A helical minibinder against a bacterial COQ10 START domain protein

Our starting design is a 94-residue minibinder that rests its second and third helices against a bacterial coenzyme Q-binding protein COQ10 START domain-containing protein.

The target sequence, possibly one domain of that protein: MPRIEKQVAVNAAPEQVFQVLQQFEAFNQFLPHVKSVQVVEQTAPTAVLDWVVVAPGVGVEVRWRSHQTVYPEEQRITFRPDGDSLVQLTGEWRVQPAEAGATLHAVIDYEAKVPPIFAAIAQKAVDDIIEGWLNGFKQRAEALHGEG

The starting binder: SESEEEEEEEIEEEIRELMEEAEEALKKLSDEEAREMLRNVIHSVGALRKLLEAVMESDDEEIRKKAKRQYLEFMKELLKELLERIEEKLKENQ

This is the structural model for those sequences.
């Protein structure tokens, strides 16, 4: 089971980074490859999101539903998949204070329901997407801080 | 080679039969239900076709053969899963 563990340093307050992580329907404005995110249902501390993402390189459109749970005291958001989507992402975003502002962590287990011969291509696409999303969250948070 | 081509033809025939069966089963659902069932399948098929196209650019014949075979096997399983989901939906509608 593939796992992605990544982090990025963010020159913004941890609370600002955590707020950016919750701007669900704006994700398509600052996360690469995101065509849309729609909040289907939201009752704190949970939200149900429908994602539409276009995979880099091959241009494959992938759609899935995720269930988010927000833990404000931990500055952590967990997510799990729903249904029969081609790609399933389970994991978390977590924000921790750091000397220059914050560190944003991602720990994500993914499954791509593709034949084994295609697994390497799928793995690279998912890895590139998550790397890009971390940088997108970073840039958005830093822009709101006024550093852009 | 000829035996591998015959096996591929058999899988392709099974896929066509499953597609016909799925079309008939979808007629038993409302237009909205059928559209929902097909949406995920269409995206999965489109994704797999693009992945296959990428691998078929390989100059390694064995890789191309394996990719086509695994693509066909996956298509067959995807259609079987679709039929199972249609049958489950029909039971819920009773």
């Amino acid at each position: 089971m593939p796992r992605i563990e990544k982090q990025v340093a963010v020159n913004a307050a941890p609370e600002q980074v955590f707020q950016v992580l919750q701007q669900f329907e704006a994700f398509n404005q600052f996360l690469p490859h995101v065509k849309s995110v729609q909040v289907v249902e939201q009752t704190a501390p949970t939200a149900v999101l429908d994602w539409v993402v276009v995979a880099p390189g091959v241009g494959v459109e992938v759609r899935w539903r995720s269930h988010q749970t927000v833990y404000p005291e931990e500055q952590r958001i967990t997510f799990r998949p729903d249904g029969d989507s081609l790609v399933q992402l389970t994991g978390e975003w977590r924000v921790q204070p750091a000397e220059a502002g914050a560190t944003l962590h991602a720990v994500i287990d993914y499954e791509a329901k593709v034949p084994p011969i295609f697994a390497a291509i799928a793995q690279k696409a998912v890895d590139d997407i998550i790397e890009g999303w971390l940088n997108g969250f970073k840039q958005r948070a830093e822009a709101l801080h006024g550093e852009g | 080679s000829e035996s591998e081509e015959e096996e591929e033809e058999e899988i392709e025939e099974e896929i066509r039969e499953l597609m016909e069966e799925a079309e008939e089963a979808l007629k038993k659902l409302s237009d909205e239900e059928a559209r929902e069932m097909l949406r995920n399948v269409i995206h999965s098929v489109g994704a797999l076709r693009k992945l296959l196209e990428a691998v078929m650019e390989s100059d390694d014949e064995e890789i191309r053969k394996k990719a086509k075979r695994q693509y066909l096997e996956f298509m067959k399983e995807l259609l079987k899963e679709l039929l199972e989901r249609i049958e489950e939906k029909l039971k819920e509608n009773q």

On the binder's second helix, H43 and K50 meet a target strand at R63 and V60, while L48, L51, L52 and V55 cover target P115, F118 and I121. On its third helix, K66, A67, Q70 and F74 lie along target residues 113 to 118. All the structures and binding effects here are computed rather than measured.

We begin with R to K at position 39, H to L at 43 and Y to Q at 71. R39 has no steady partner, H43 rests on target R63, and Y71 grazes target F118. The predicted loss is large, with no reliable placement of the binder. Losing the histidine may matter, but it is not tested alone.

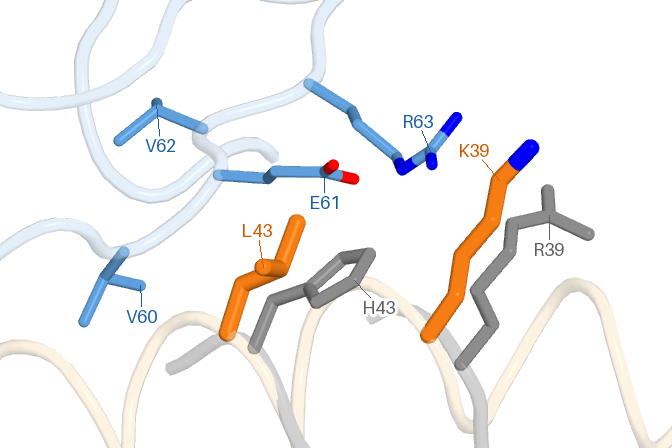
H to L at 43 and R to K at 39 near target V60 to R63, with old side chains gray, new ones orange and target residues blue. Each close-up shows one of several predicted models, with close polar atoms joined by dashes; the text goes by what most predictions agree on, which may be fewer bonds.

The second variant changes K to R at position 50, A to S at 67 and F to K at 74. The original residues touch target G59 and V60, I117 and F118, and K113 to P115, respectively. Predicted binding is far weaker, and the pose is uncertain. A lysine may be unwelcome beside target K113.

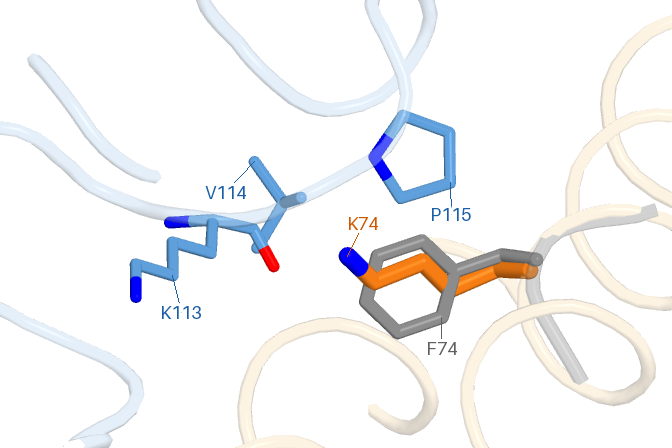
F to K at 74, overlaid on the starting pose by target K113, V114 and P115.

Next comes L to W at position 52, where leucine leans on target F118. This alone brings a large predicted loss. No dependable complex emerges, perhaps because tryptophan is too bulky here.

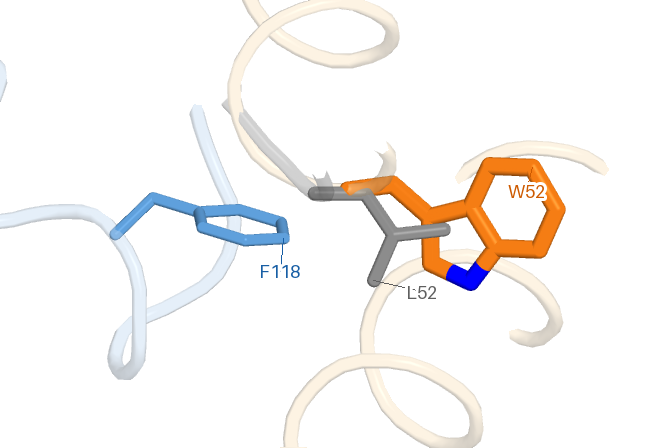
L to W at 52, overlaid on the starting pose by target F118.

Now take K to F at position 50, L to I at 52 and Y to H at 71. K50 hydrogen-bonds to the backbone of target G59, and the others touch target F118, Y71 only lightly. The variant is predicted to bind far more weakly, leaving no trustworthy contacts to explain why.

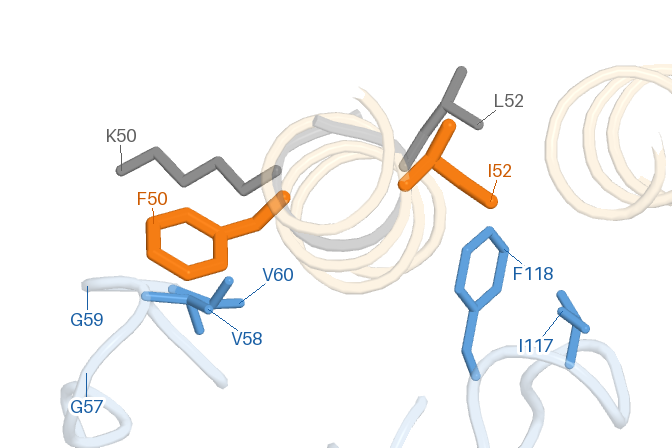
K to F at 50 and L to I at 52, overlaid on the starting pose by target G59, V60 and F118.

The fifth variant has A to T at position 67, against target I117 and F118, and Y to D at 71, at the edge of F118. Predicted binding falls steeply, and the placement is unresolved. Polar groups may suit this greasy patch poorly.

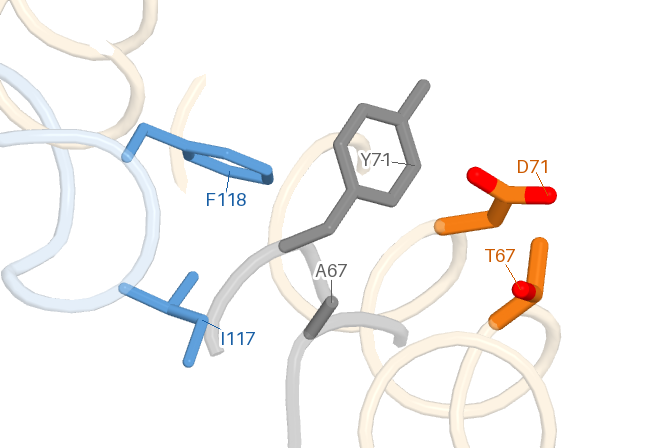
A to T at 67 and Y to D at 71, overlaid on the starting pose by target I117 and F118.

Then we have S to W at position 44, which brushes target L86, and A to Q at 67, against target I117 and F118. The result is a large predicted loss without a clear pose. Either larger side chain could crowd the interface.

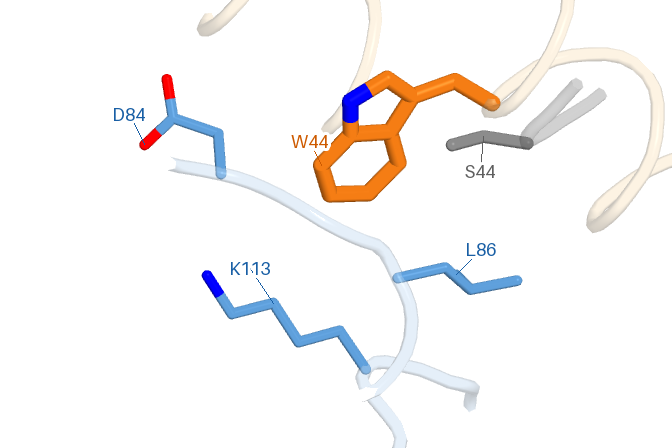
S to W at 44, overlaid on the starting pose by target D84, L86 and K113.

The seventh variant pairs L to I at position 52, on target F118, with K to G at 66, on target I117. It is expected to bind far more weakly, and its placement is doubtful. Glycine may loosen the helix, or isoleucine may fit less well.

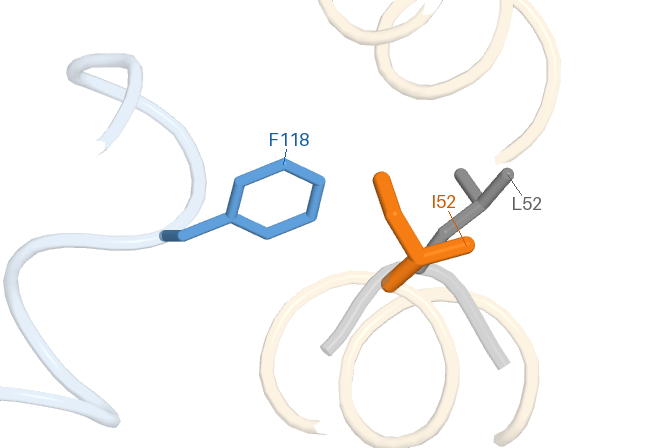
L to I at 52, overlaid on the starting pose by target F118.

Consider S to K at position 44, the serine that skims target L86. This is predicted to bind far more tightly and becomes the best design so far. The lysine lies against target D84 and S85 and forms a salt bridge with D84. Binder N40 also gains a hydrogen bond to D84, while binder F74 leaves target K113. Pairing opposite charges probably drives the gain.

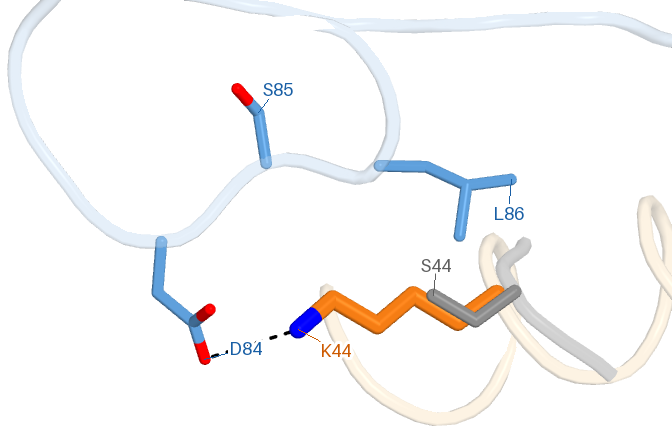
S to K at 44, with target D84, S85 and L86.

With K44 kept, we try V to A at position 55, on target F118, and F to H at 74, on target P115. The predicted loss is large. Histidine still meets P115, but alanine hardly reaches F118, and binder L51 and L52 lose target I121 and F118, respectively. The hydrophobic cluster seems to loosen.

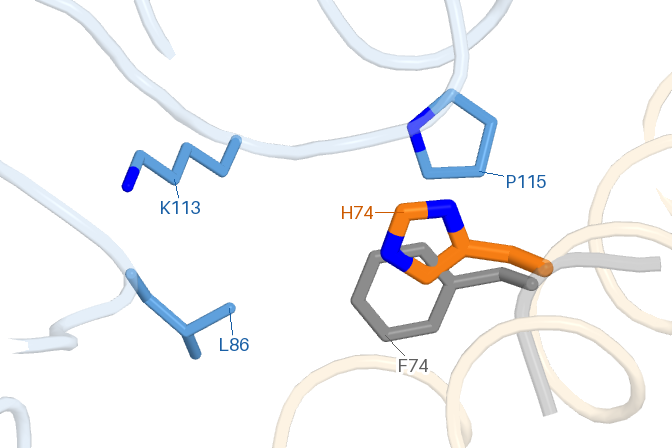
F to H at 74, with target L86, K113 and P115.

The tenth variant changes V to F at position 55 and A to I at 67. Both originals touch target F118, and A67 also meets target I117. Modelled binding is far weaker, with no settled pose, which suggests limited room here.

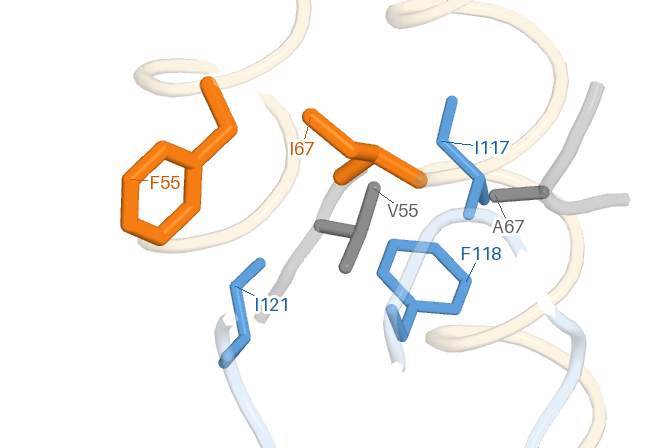
A to I at 67 and V to F at 55, with target I117, F118 and I121.

Next are N to H at position 40, L to E at 51 and F to V at 74. N40 hydrogen-bonds to target D84, L51 covers target F118 and I121, and F74 meets target P115. A large predicted loss follows, and the complex is uncertain. Burying a charge at 51 is one plausible cause.

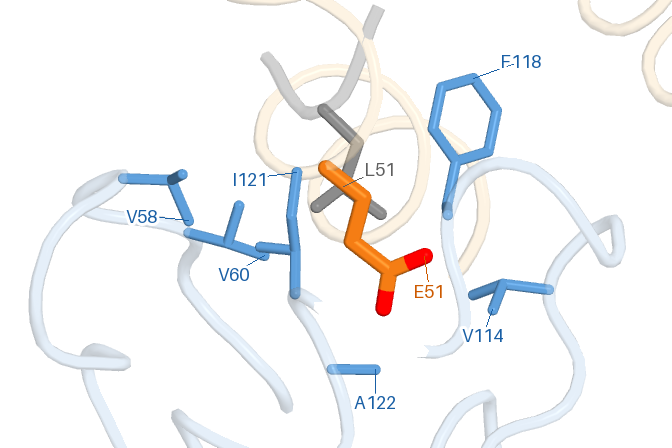
L to E at 51, overlaid on the earlier pose among target V58, V114, F118 and I121.

The twelfth variant combines I to N at position 11, on the first helix with no steady target contact, and A to I at 47, on target V60. It is predicted to bind more tightly, and both changes carry forward. I47 spans target V60, V62 and L86. Binder H43 and K44 gain hydrogen bonds to the target backbone, though K50 loses its own. Filling hydrophobic space is the likely reason, but neither change is isolated.

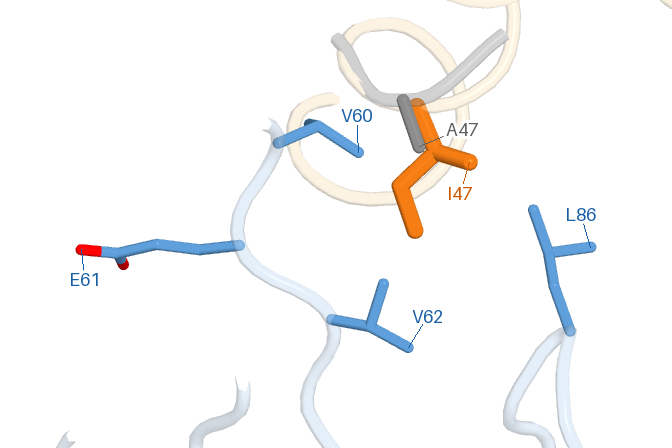
A to I at 47, with target V60, V62 and L86.

Now come H to R at position 43, A to Y at 67 and Q to Y at 70. H43 and Q70 hydrogen-bond to the target backbone at R63 and I117, and A67 sits against target I117 and F118. Predicted binding drops sharply, with no reliable arrangement. Lost hydrogen bonds and added bulk could both contribute.

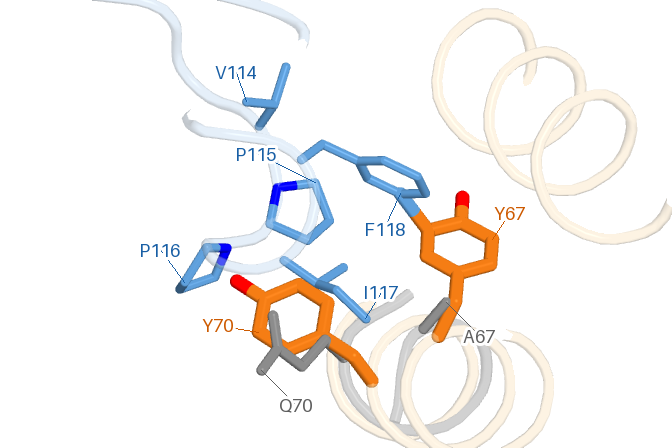
Q to Y at 70 and A to Y at 67, with target V114 to F118.

The fourteenth variant has K to R at position 50, on target V60, and K to E at 66, on target I117. Predicted binding is about the same, so neither is kept. Both contacts persist, and arginine adds a hydrogen bond to the backbone of target V58 without evident net benefit.

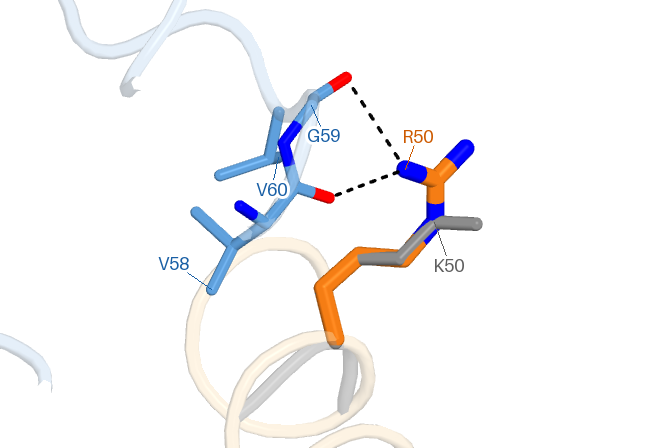
K to R at 50, with target V58, G59 and V60.

We turn to R to D at position 39, K to R at 50 and A to I at 54. R39 has no steady partner, K50 rests on target V60, and A54 just reaches target I121. This is a predicted gain, giving a new best design so far. R50 hydrogen-bonds to the backbone of target V58, I54 bridges target V58 and I121, and D39 stays clear of the interface. Since R50 brought no gain alongside E66, I54 is the likelier contributor, though that remains an inference.

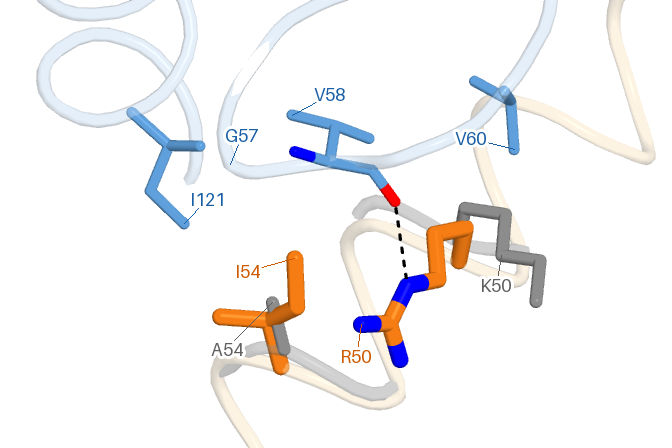
K to R at 50 and A to I at 54, with target V58, V60 and I121.

The sixteenth variant changes H to V at position 43, which hydrogen-bonds to the target backbone at E61 and R63, and L to F at 52, on target F118. It is predicted to bind far more weakly. F52 keeps its partner, but V43 touches only target V62, and binder R50 loses its hydrogen bond. Valine's side chain cannot hydrogen-bond, which may release the strand.

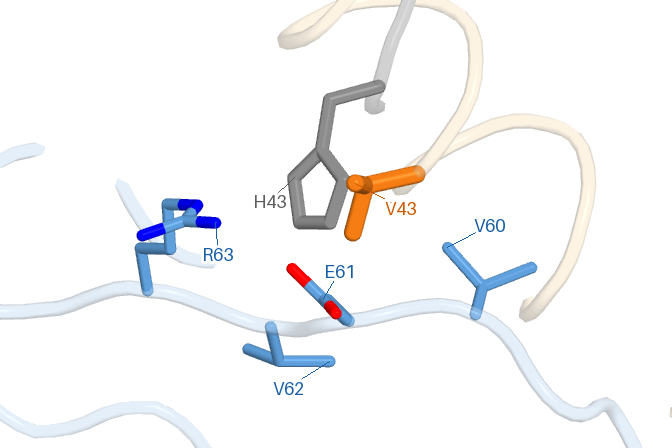
H to V at 43, with target V60 to R63.

Next, take I to S at position 47, L to I at 52 and Q to E at 70. On the target, I47 covers V60, V62 and L86, L52 meets F118, and Q70 holds I117. The predicted loss is large. Serine trades that packing for a hydrogen bond to the backbone of target E61, while I52 and E70 keep their partners. Binder L51 and I54 lose target I121, and binder E81 nears the like-charged target D84. Lost hydrophobic contact probably contributes.

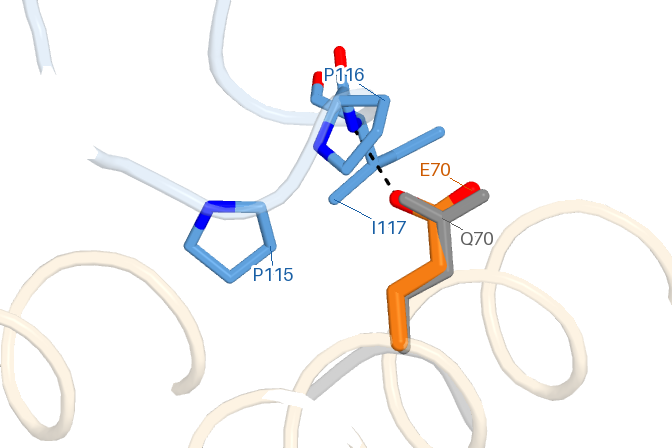
Q to E at 70, with target P115, P116 and I117.

Another variant pairs E to G at position 62, which has no steady target contact, with K to E at 66, on target I117. Predicted binding is essentially unchanged, and neither is kept. E66 only grazes I117, suggesting that this contact matters little.

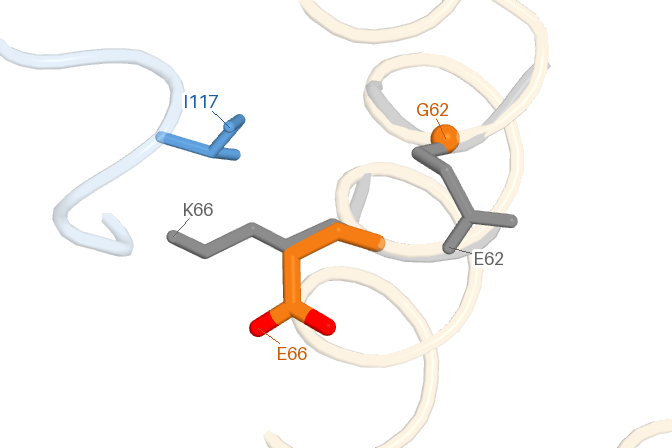
K to E at 66 and E to G at 62, with target I117.

The best design overall is the fifteenth variant, carrying N11, D39, K44, I47, R50 and I54. It is predicted to bind far more tightly than the start, with a confidently modelled interface.

Its sequence: SESEEEEEEENEEEIRELMEEAEEALKKLSDEEAREMLDNVIHKVGILRRLLEIVMESDDEEIRKKAKRQYLEFMKELLKELLERIEEKLKENQ

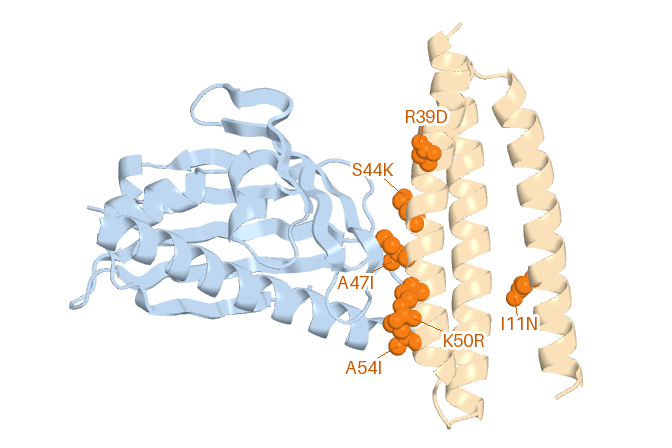
The final complex, with the target pale blue, the binder pale orange and the changed side chains as orange spheres.

So what does this target want? The predictions favor a hydrophobic binder face: I47 against target V60, V62 and L86, I54 between target V58 and I121, L48, L51, L52 and V55 around target F118, and F74 by target P115. Around that face they favor polar anchors, most clearly a lysine at 44 opposite target D84, with H43, R50 and Q70 hydrogen-bonding to the target backbone. They disfavor tryptophan at 52. Less certainly, because those changes came in groups, they argue against enlarging A67, replacing H43, resizing V55, or putting polar or charged side chains at 47, 51 or 74.